# Shaping a nanobody against RelE3

The target is the putative toxin RelE3 from Crenothrix polyspora.

Target sequence: MPQIIYSDQSNRDLARLSEFMAKIEPTLRSRVVITIVNAIERLKIFPEIAKPSQDKKYQHMRELFIPFGAAGYAALYEYQEKTDTILIASIRHVREAGYKLNQ

Starting nanobody, numbered sequentially along the chain: QVQLQESGGGLVQPGGSLRLSCAASGRISSNYDFSWFRQAPGKEREFVAVAFGIGGFKFYADSVQGRFTVSRDDAKNTVYLQMNSLKPEDTAVYYCAIERLISPPSFETYWGQGTQVTVSA

The two are predicted to dock like this:
């Protein structure tokens, strides 16, 4: 099964996204993280299940949609077949303008 | 019905260490995750750490990153929180919780009774 690696940016994204939800209800912080990580773990079974990114900057990556209530999150990732590795590059809420790569 | 009991709290000097335990009894799904929260007097309950059942992933609040380590012993249905380099601001009642994802944002959550940690300057 592929190994999953979270980039420094994706770890910062998890912190940012969960902190936003914690302002509504403190328990939502853990629930956001649990939801996102569990969805990403399914990529070990189906590493190419998500469609390629529509963003020209990231056409070599895929975008996984992660439902959460009426909206959700998206994870930008790459499956590296030669190393059997899934790199999680960035994570965003679907209402955000884009990913925070290169920040 | 699941019941959670924390233990290991106490009084400690700044810079000291404590190890909290949270034992679960009753029927628990294999897909449960253990979380730690804390609440200081007059403040809202805040997230501390989560130990995932699947994949072994762990996530920490920024305020405790690098000082606290969460771990679990699934054979004993027990989660641990190793707290090092304790500071007065870590003073709180610490709660454990078991969280099971149903259909986000819906979760099944069970709370412990809490254990007091006091870091006295």
């Amino acid at each position: 099964m592929p190994q999953i690696i979270y980039s420094d940016q994706s770890n910062r994204d998890l912190a940012r996204l969960s902190e936003f939800m914690a302002k509504i209800e403190p328990t939502l912080r853990s629930r956001v993280v649990i939801t996102i990580v569990n969805a990403i773990e399914r990529l070990k079974i189906f590493p190419e299940i998500a469609k390629p990114s529509q963003d020209k900057k990231y056409q070599h990556m895929r975008e996984l949609f992660i439902p959460f209530g009426a909206a959700g999150y998206a994870a930008l990732y790459e499956y590296q077949e030669k190393t059997d590795t899934i790199l999680i590059a960035s994570i965003r809420h679907v209402r955000e303008a884009g990913y925070k790569l290169n920040q | 019905q699941v019941q959670l009991q924390e233990s290991g709290g106490g009084l400690v000097q700044p810079g000291g260490s404590l190890r909290l335990s949270c034992a679960a009894s009753g029927r628990i799904s294999s897909n449960y995750d253990f979380s730690w929260f804390r609440q200081a007097p007059g403040k809202e309950r805040e997230f501390v750490a989560v130990a995932f059942g699947i994949g072994g992933f762990k996530f920490y609040a920024d305020s405790v990153q690098g000082r606290f380590t969460v771990s679990r012993d699934d054979a004993k249905n027990t989660v641990y929180l190793q707290m090092n380099s304790l500071k007065p601001e870590d003073t709180a009642v610490y709660y454990c919780a078991i969280e099971r994802l149903i259909s986000p944002p819906s979760f099944e959550t069970y709370w412990g009774q809490g254990t007091q940690v006091t870091v006295s300057a």

All structures here are computed, and the binding outcomes come from evaluating those models rather than from measurement.

## The CDR2 and CDR3 loops

Problem: What happens when the nanobody's CDR2 takes threonine in place of Ile54 and serine in place of Gly55?

Solution: The variant is a better predicted binder and becomes the baseline, the design the next trial builds on. Position 54 has no steady contact before or after. Ser55 rests against the target's Glu41, which glycine only grazed, while the nanobody's Thr109 loses a hydrogen bond to the target's Arg31. The serine may explain the gain, but the trial cannot separate the two substitutions.

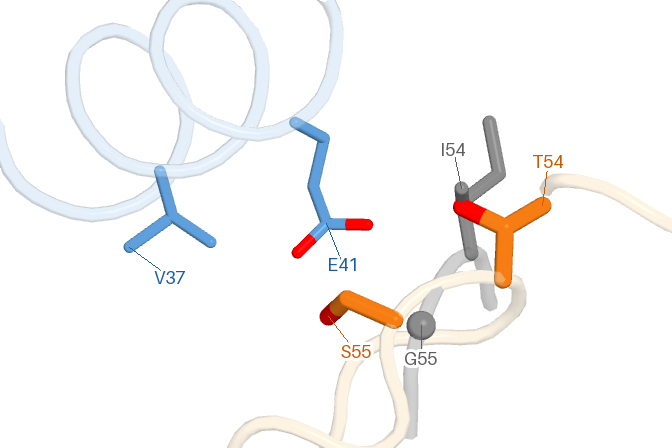
Positions 54 and 55 near target Val37 and Glu41, with old side chains gray, new ones orange and target residues blue. Dashes in these pictures mark polar contacts in a single prediction; some don't hold up in repeat predictions, and the text doesn't count them.

Problem: How does CDR3 respond to glycine in place of Pro105?

Solution: It comes out behind in the prediction. Pro105 lies against the target's Phe68 and Gly69, and its backbone hydrogen-bonds to Arg31. Glycine keeps none of this, and the neighboring Pro104 loses packing too. New polar contacts with Arg31 elsewhere do not compensate, so the proline ring probably both fills space and steadies the loop.

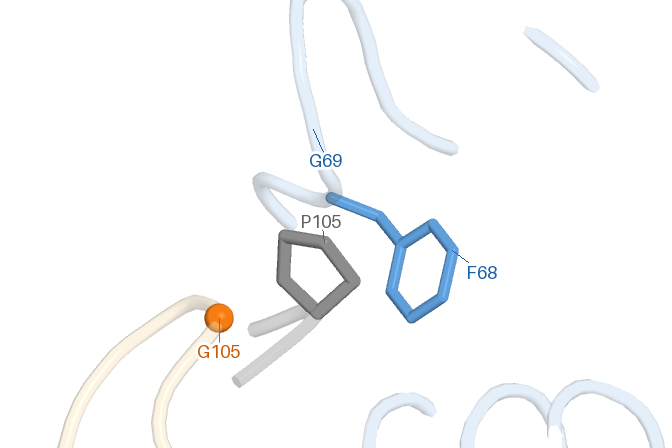
Glycine in place of Pro105, with target Phe68 and Gly69.

## Across the target's helices

Problem: What about isoleucine in place of Asp33 in CDR1, with methionine in place of Phe59 in CDR2?

Solution: This is a far poorer predicted binder. In the baseline, Asp33 touches the target's Ile34, and Phe59 covers its Leu14, Ala15 and Val33. The variant has no reliable modelled placement, so its contacts cannot be read, and either substitution could be responsible.

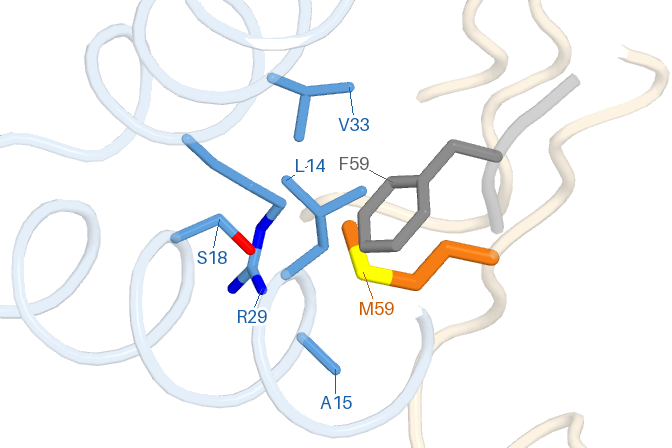
Methionine in place of Phe59, near target Leu14, Ala15 and Val33.

Problem: How does isoleucine in place of Glu99 in CDR3 fare?

Solution: It falls far behind in the prediction, with no dependable binding geometry. Glu99 hydrogen-bonds to the target's Ser30 and leans on Ile34. Isoleucine is suitably greasy for Ile34 but cannot accept a hydrogen bond, which may be what this position needs.

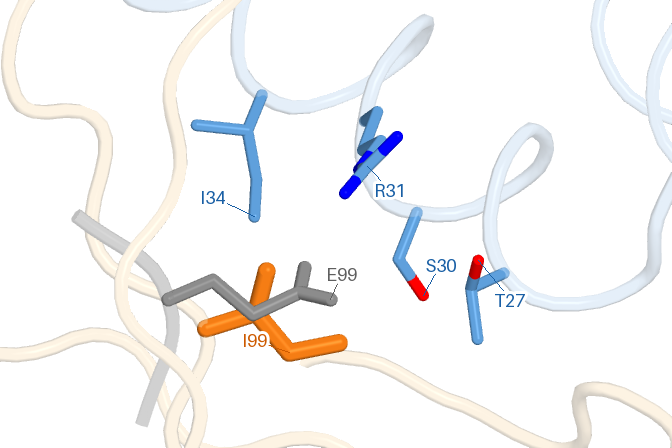
Isoleucine in place of Glu99, near target Ser30, Arg31 and Ile34.

Problem: What does tryptophan in place of the nanobody's Phe59 do?

Solution: Predicted binding is far poorer, and the complex becomes uncertain. Tryptophan remains aromatic, but its larger ring system may not suit the patch formed by the target's Leu14, Ala15 and Val33.

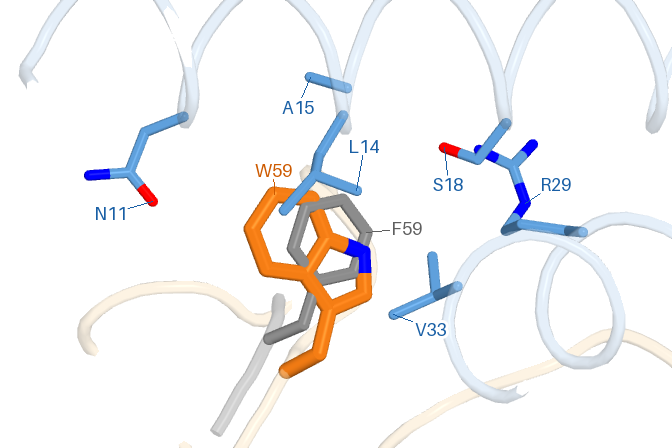
Tryptophan in place of Phe59, near target Leu14, Ala15 and Val33.

## Around target Glu41, Tyr6 and Thr35

Problem: Suppose the nanobody has asparagine in place of Ser35 and aspartate in place of Ser55?

Solution: The pair comes out far behind in the prediction, without a trustworthy pose. Ser35 only brushes the target's Ser30 and Ile34, while Ser55 sits against Glu41. An aspartate there could repel the glutamate, though asparagine may also contribute.

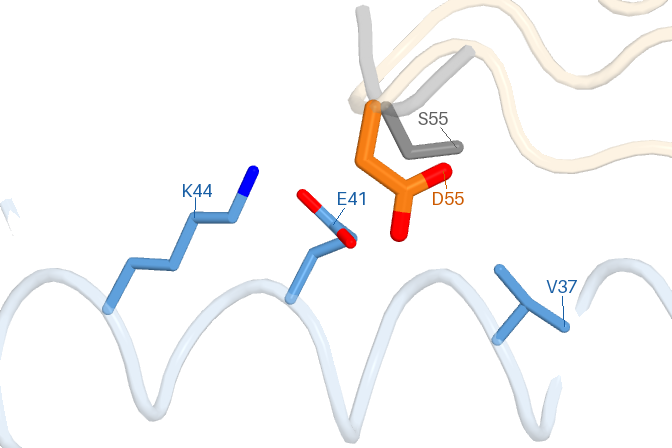
Aspartate in place of Ser55, laid onto the earlier design's pose, near target Val37, Glu41 and Lys44.

Problem: What follows from methionine in place of Phe57 in CDR2 and aspartate in place of Thr109 in CDR3?

Solution: The result is a far poorer predicted binder with no settled placement. Phe57 spans the target's Tyr6, on a strand, and the helical Leu14 and Val37, whereas Thr109 hardly reaches Arg31. Losing the ring is a plausible cause, but this trial alone cannot show it.

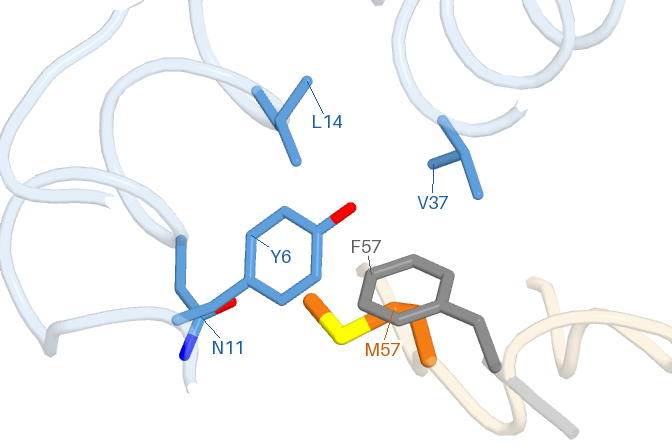
Methionine in place of Phe57, near target Tyr6, Leu14 and Val37.

Problem: And tryptophan in place of the nanobody's Phe57?

Solution: This lands far behind in the prediction, and no reliable complex emerges. Aromatic character alone is evidently insufficient, so the site among the target's Tyr6, Leu14 and Val37 may favor phenylalanine's particular shape.

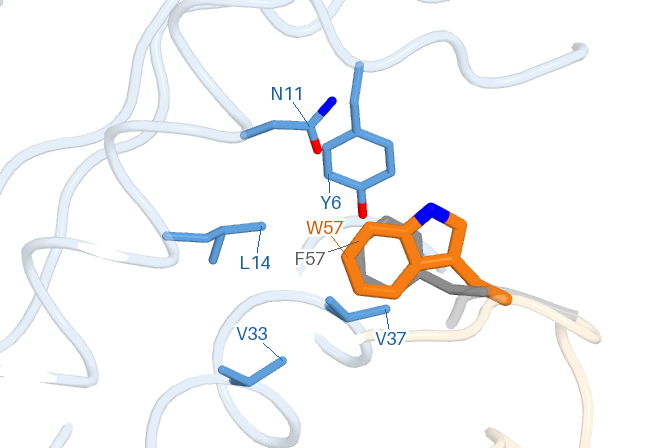
Tryptophan in place of Phe57, near target Tyr6, Leu14 and Val37.

Problem: How does CDR3 do with arginine in place of Leu101 and leucine in place of Pro104?

Solution: It makes a far poorer predicted binder whose position is unresolved. Leu101 skims the target's Thr35 and Asn38. Pro104 nestles against Thr35 and Phe68 and forms a backbone hydrogen bond with Gly69. The added charge or the added bulk could be disruptive.

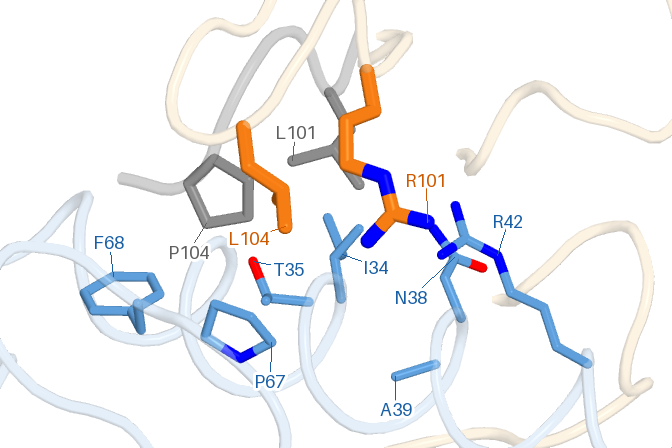
Arginine in place of Leu101 and leucine in place of Pro104, near target Thr35, Asn38 and Phe68.

## Target Arg31 and the Leu14 patch

Problem: What does aspartate in place of the nanobody's Thr109 do on its own?

Solution: It comes out ahead in the prediction and becomes the baseline. Where threonine scarcely met the target's Arg31, aspartate forms a salt bridge, a likely source of the gain. The nanobody's Asp33 also picks up a hydrogen bond to the target's Asn38. This points to Met57 as the trouble in the earlier pairing.

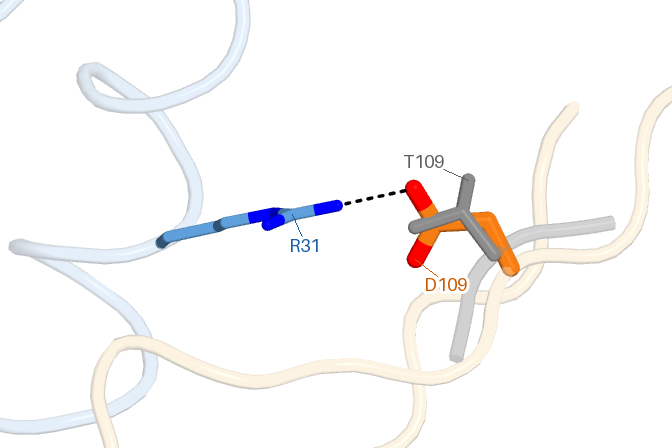
Aspartate in place of Thr109, with target Arg31.

Problem: What if the nanobody carries isoleucine in place of Ser35 and tyrosine in place of Phe59?

Solution: Predicted binding is far poorer, with no credible pose. Isoleucine adds bulk where serine just touched the target's Ile34, and tyrosine brings a hydroxyl to the nonpolar Leu14, Ala15 and Val33 patch. Either might interfere.

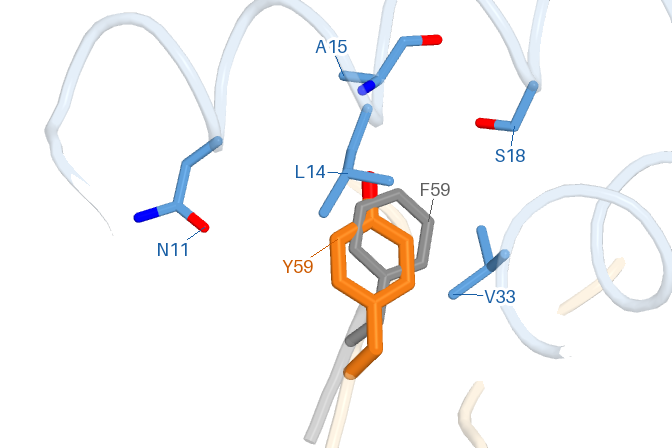
Tyrosine in place of Phe59, near target Leu14, Ala15 and Val33.

Problem: How does tyrosine in place of Phe107 in CDR3 compare?

Solution: It finishes far behind in the prediction. Phe107 lies against the target's Arg31 and Ile34. Tyrosine stays on Arg31 and adds hydrogen bonds to that residue's backbone and to Thr35, while the nanobody's Glu99 gains a salt bridge with Arg31. But the ring leaves Ile34, suggesting that this nonpolar contact matters more than the new polar ones.

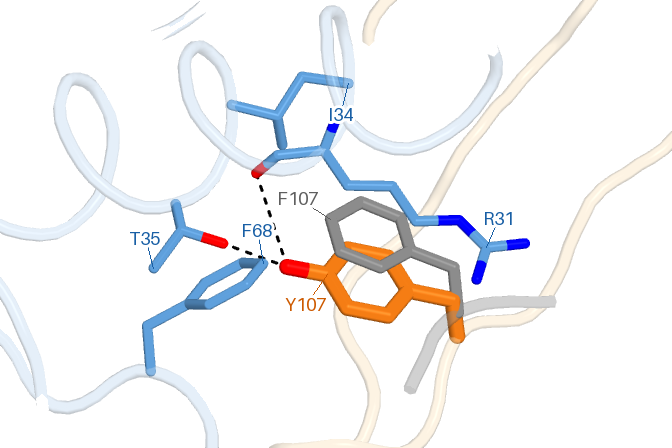
Tyrosine in place of Phe107, with target Arg31, Ile34 and Thr35.

Problem: What comes of isoleucine in place of the nanobody's Phe59, with arginine in place of its Leu101?

Solution: The variant is a far poorer predicted binder and cannot be placed confidently. Branched isoleucine may cover the target's Leu14, Ala15 and Val33 less well than a flat ring. Arg101 also featured in an earlier setback, however, so the cause stays open.

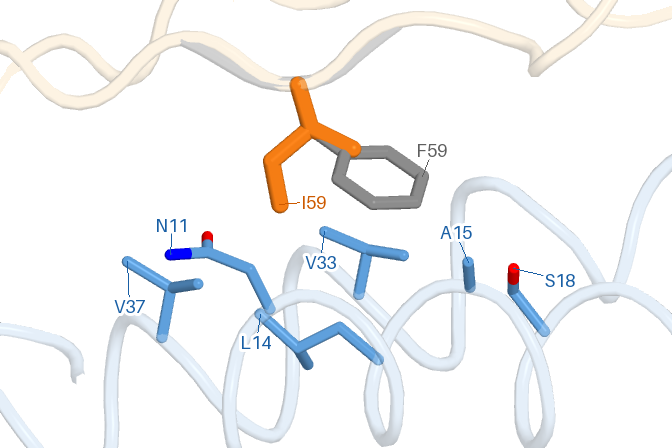
Isoleucine in place of Phe59, laid onto the earlier design's pose, near target Leu14, Ala15 and Val33.

Problem: And arginine in place of Leu101 with leucine in place of Asp109, both in CDR3?

Solution: The prediction puts this far behind, with an uncertain pose. Leucine cannot keep the salt bridge to the target's Arg31. Every variant with Arg101 has fared badly, perhaps because the target's Arg42 is nearby, but it has never been tested alone.

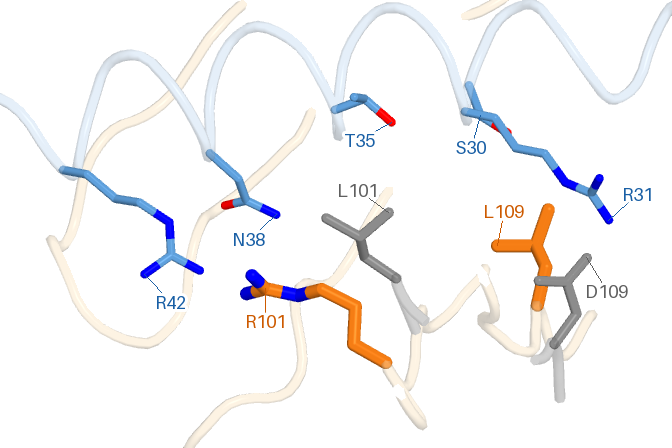
Arginine in place of Leu101 and leucine in place of Asp109, near target Arg31, Asn38 and Arg42.

## Along the nonpolar face

Problem: How does the nanobody fare with valine in place of Phe57 and histidine in place of Phe107?

Solution: It is a far poorer predicted binder, lacking a dependable pose. Valine probably cannot span the target's Tyr6, Leu14 and Val37, and histidine offers Ile34 a more polar ring. Their separate effects are unknown.

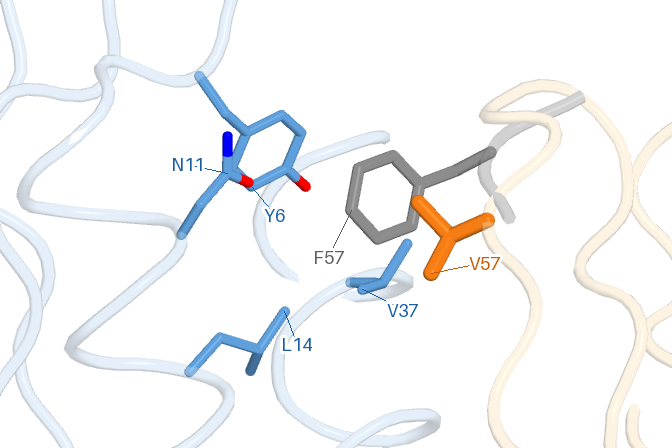
Valine in place of Phe57, near target Tyr6, Leu14 and Val37.

Problem: What about tyrosine in place of Ser55 and methionine in place of Phe57 in CDR2?

Solution: Together they come out far behind in the prediction. Tyr55 touches the target's Glu41 and Asn38, hydrogen-bonding to the latter, while the nanobody's Asp33 loses its own bond to Asn38. Met57 keeps the target's Tyr6 and Val37 but gives up Leu14. That loss may matter, although the tyrosine could share responsibility.

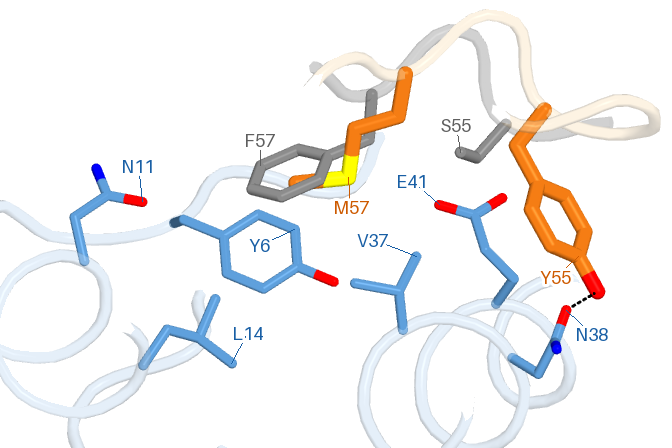
Tyrosine in place of Ser55 and methionine in place of Phe57, near target Tyr6, Leu14, Val37, Asn38 and Glu41.

Problem: What happens with methionine in place of the nanobody's Phe59 and tryptophan in place of its Phe107?

Solution: Predicted binding is far poorer, and the placement is unreliable. Methionine removes the ring from the target's Leu14, Ala15 and Val33, while tryptophan may crowd Arg31 and Ile34. Neither effect is isolated.

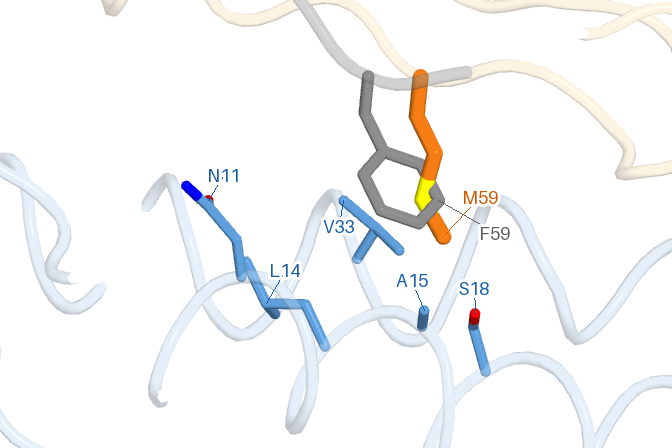
Methionine in place of Phe59, near target Leu14, Ala15 and Val33.

Problem: How do glycine in place of Ser30 in CDR1 and alanine in place of Pro104 in CDR3 perform?

Solution: They give a better predicted binder, and both join the baseline. Nanobody position 30 makes no steady contact either way. Ala104 preserves proline's packing against the target's Thr35 and Phe68 and its backbone bond to Gly69. Elsewhere, the nanobody's Asp33 trades its bond to Asn38 for contact with Ile34, Phe37 reaches the target's Ser30, and Ser55 hydrogen-bonds to Glu41. These shifts do not clearly explain the gain.

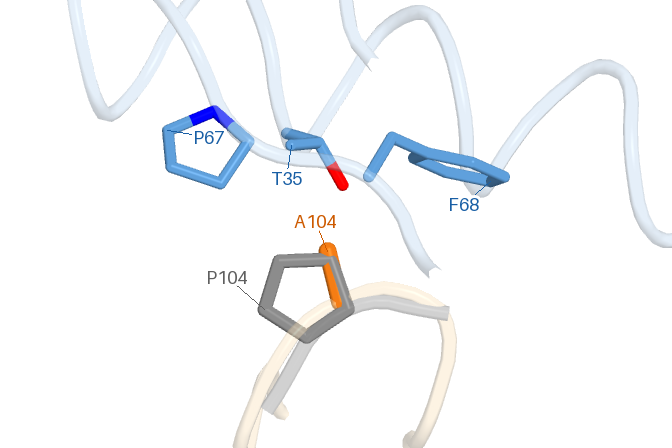
Alanine in place of Pro104, with target Thr35, Pro67 and Phe68.

Problem: What results from leucine in place of Phe52 in CDR2 and tyrosine in place of Asp109 in CDR3?

Solution: The pair comes out ahead in the prediction and is kept. Leu52 holds on to the target's Ile34 and Val37 but releases Val33, which the nanobody's Phe57 now reaches. Tyr109 replaces the salt bridge with a hydrogen bond to the target's Arg31 and packing against Arg31 and Thr27. The new Phe37 contact and Ser55 hydrogen bond from the previous trial disappear. Broader coverage by tyrosine may help, but neither substitution can claim the gain alone.

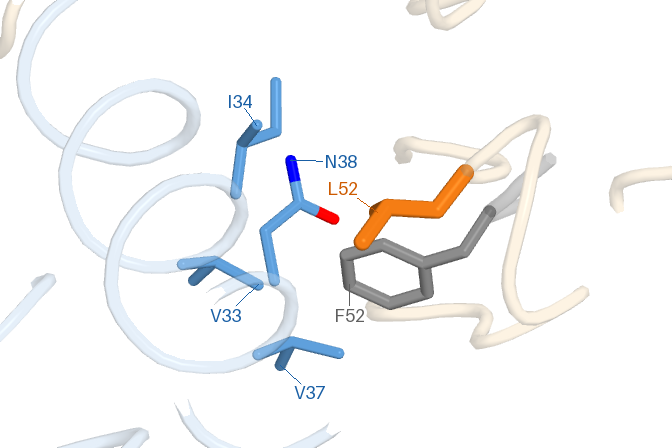
Leucine in place of Phe52, near target Val33, Ile34 and Val37.

## What RelE3 wants from a binder

That last design is the best overall, a far better predicted binder than the start, with a confidently modelled interface. It carries Gly30, Leu52, Thr54, Ser55, Ala104 and Tyr109.

Final sequence: QVQLQESGGGLVQPGGSLRLSCAASGRISGNYDFSWFRQAPGKEREFVAVALGTSGFKFYADSVQGRFTVSRDDAKNTVYLQMNSLKPEDTAVYYCAIERLISAPSFEYYWGQGTQVTVSA

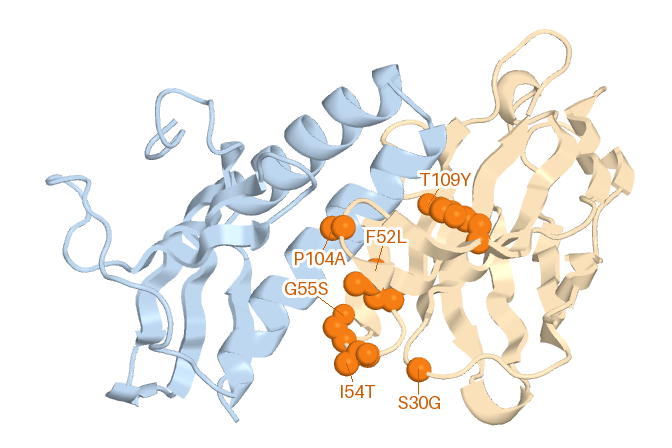
The final complex, with the target pale blue, the nanobody pale orange and side chains that differ from the start as orange spheres.

The predictions favor nonpolar coverage of the target's Tyr6, Leu14, Ala15, Val33, Ile34 and Val37. Phenylalanine is preferred at nanobody positions 57, 59 and 107, where every replacement, alone or paired, fell far behind. Leucine can serve at 52. The untested framework residues Phe37, Phe47 and Trp111 cover the target's stretch from Pro26 to Ser30.

In CDR3, the models favor Glu99 for its hydrogen bond to the target's Ser30, and compact alanine or proline at 104 followed by Pro105 against the Phe68 and Gly69 loop. Position 109 does best when it engages the target's Arg31, through aspartate or, alongside Leu52, tyrosine. In CDR2, a small, neutral serine at 55 suits the target's Glu41.

The predictions argue against enlarging the key phenylalanines, putting glycine at 105, or trading Ile34 packing for hydrogen bonds. Arginine at 101, aspartate or tyrosine at 55, isoleucine at 33 and larger residues at 35 also look unfavorable, though each was tried only in combination.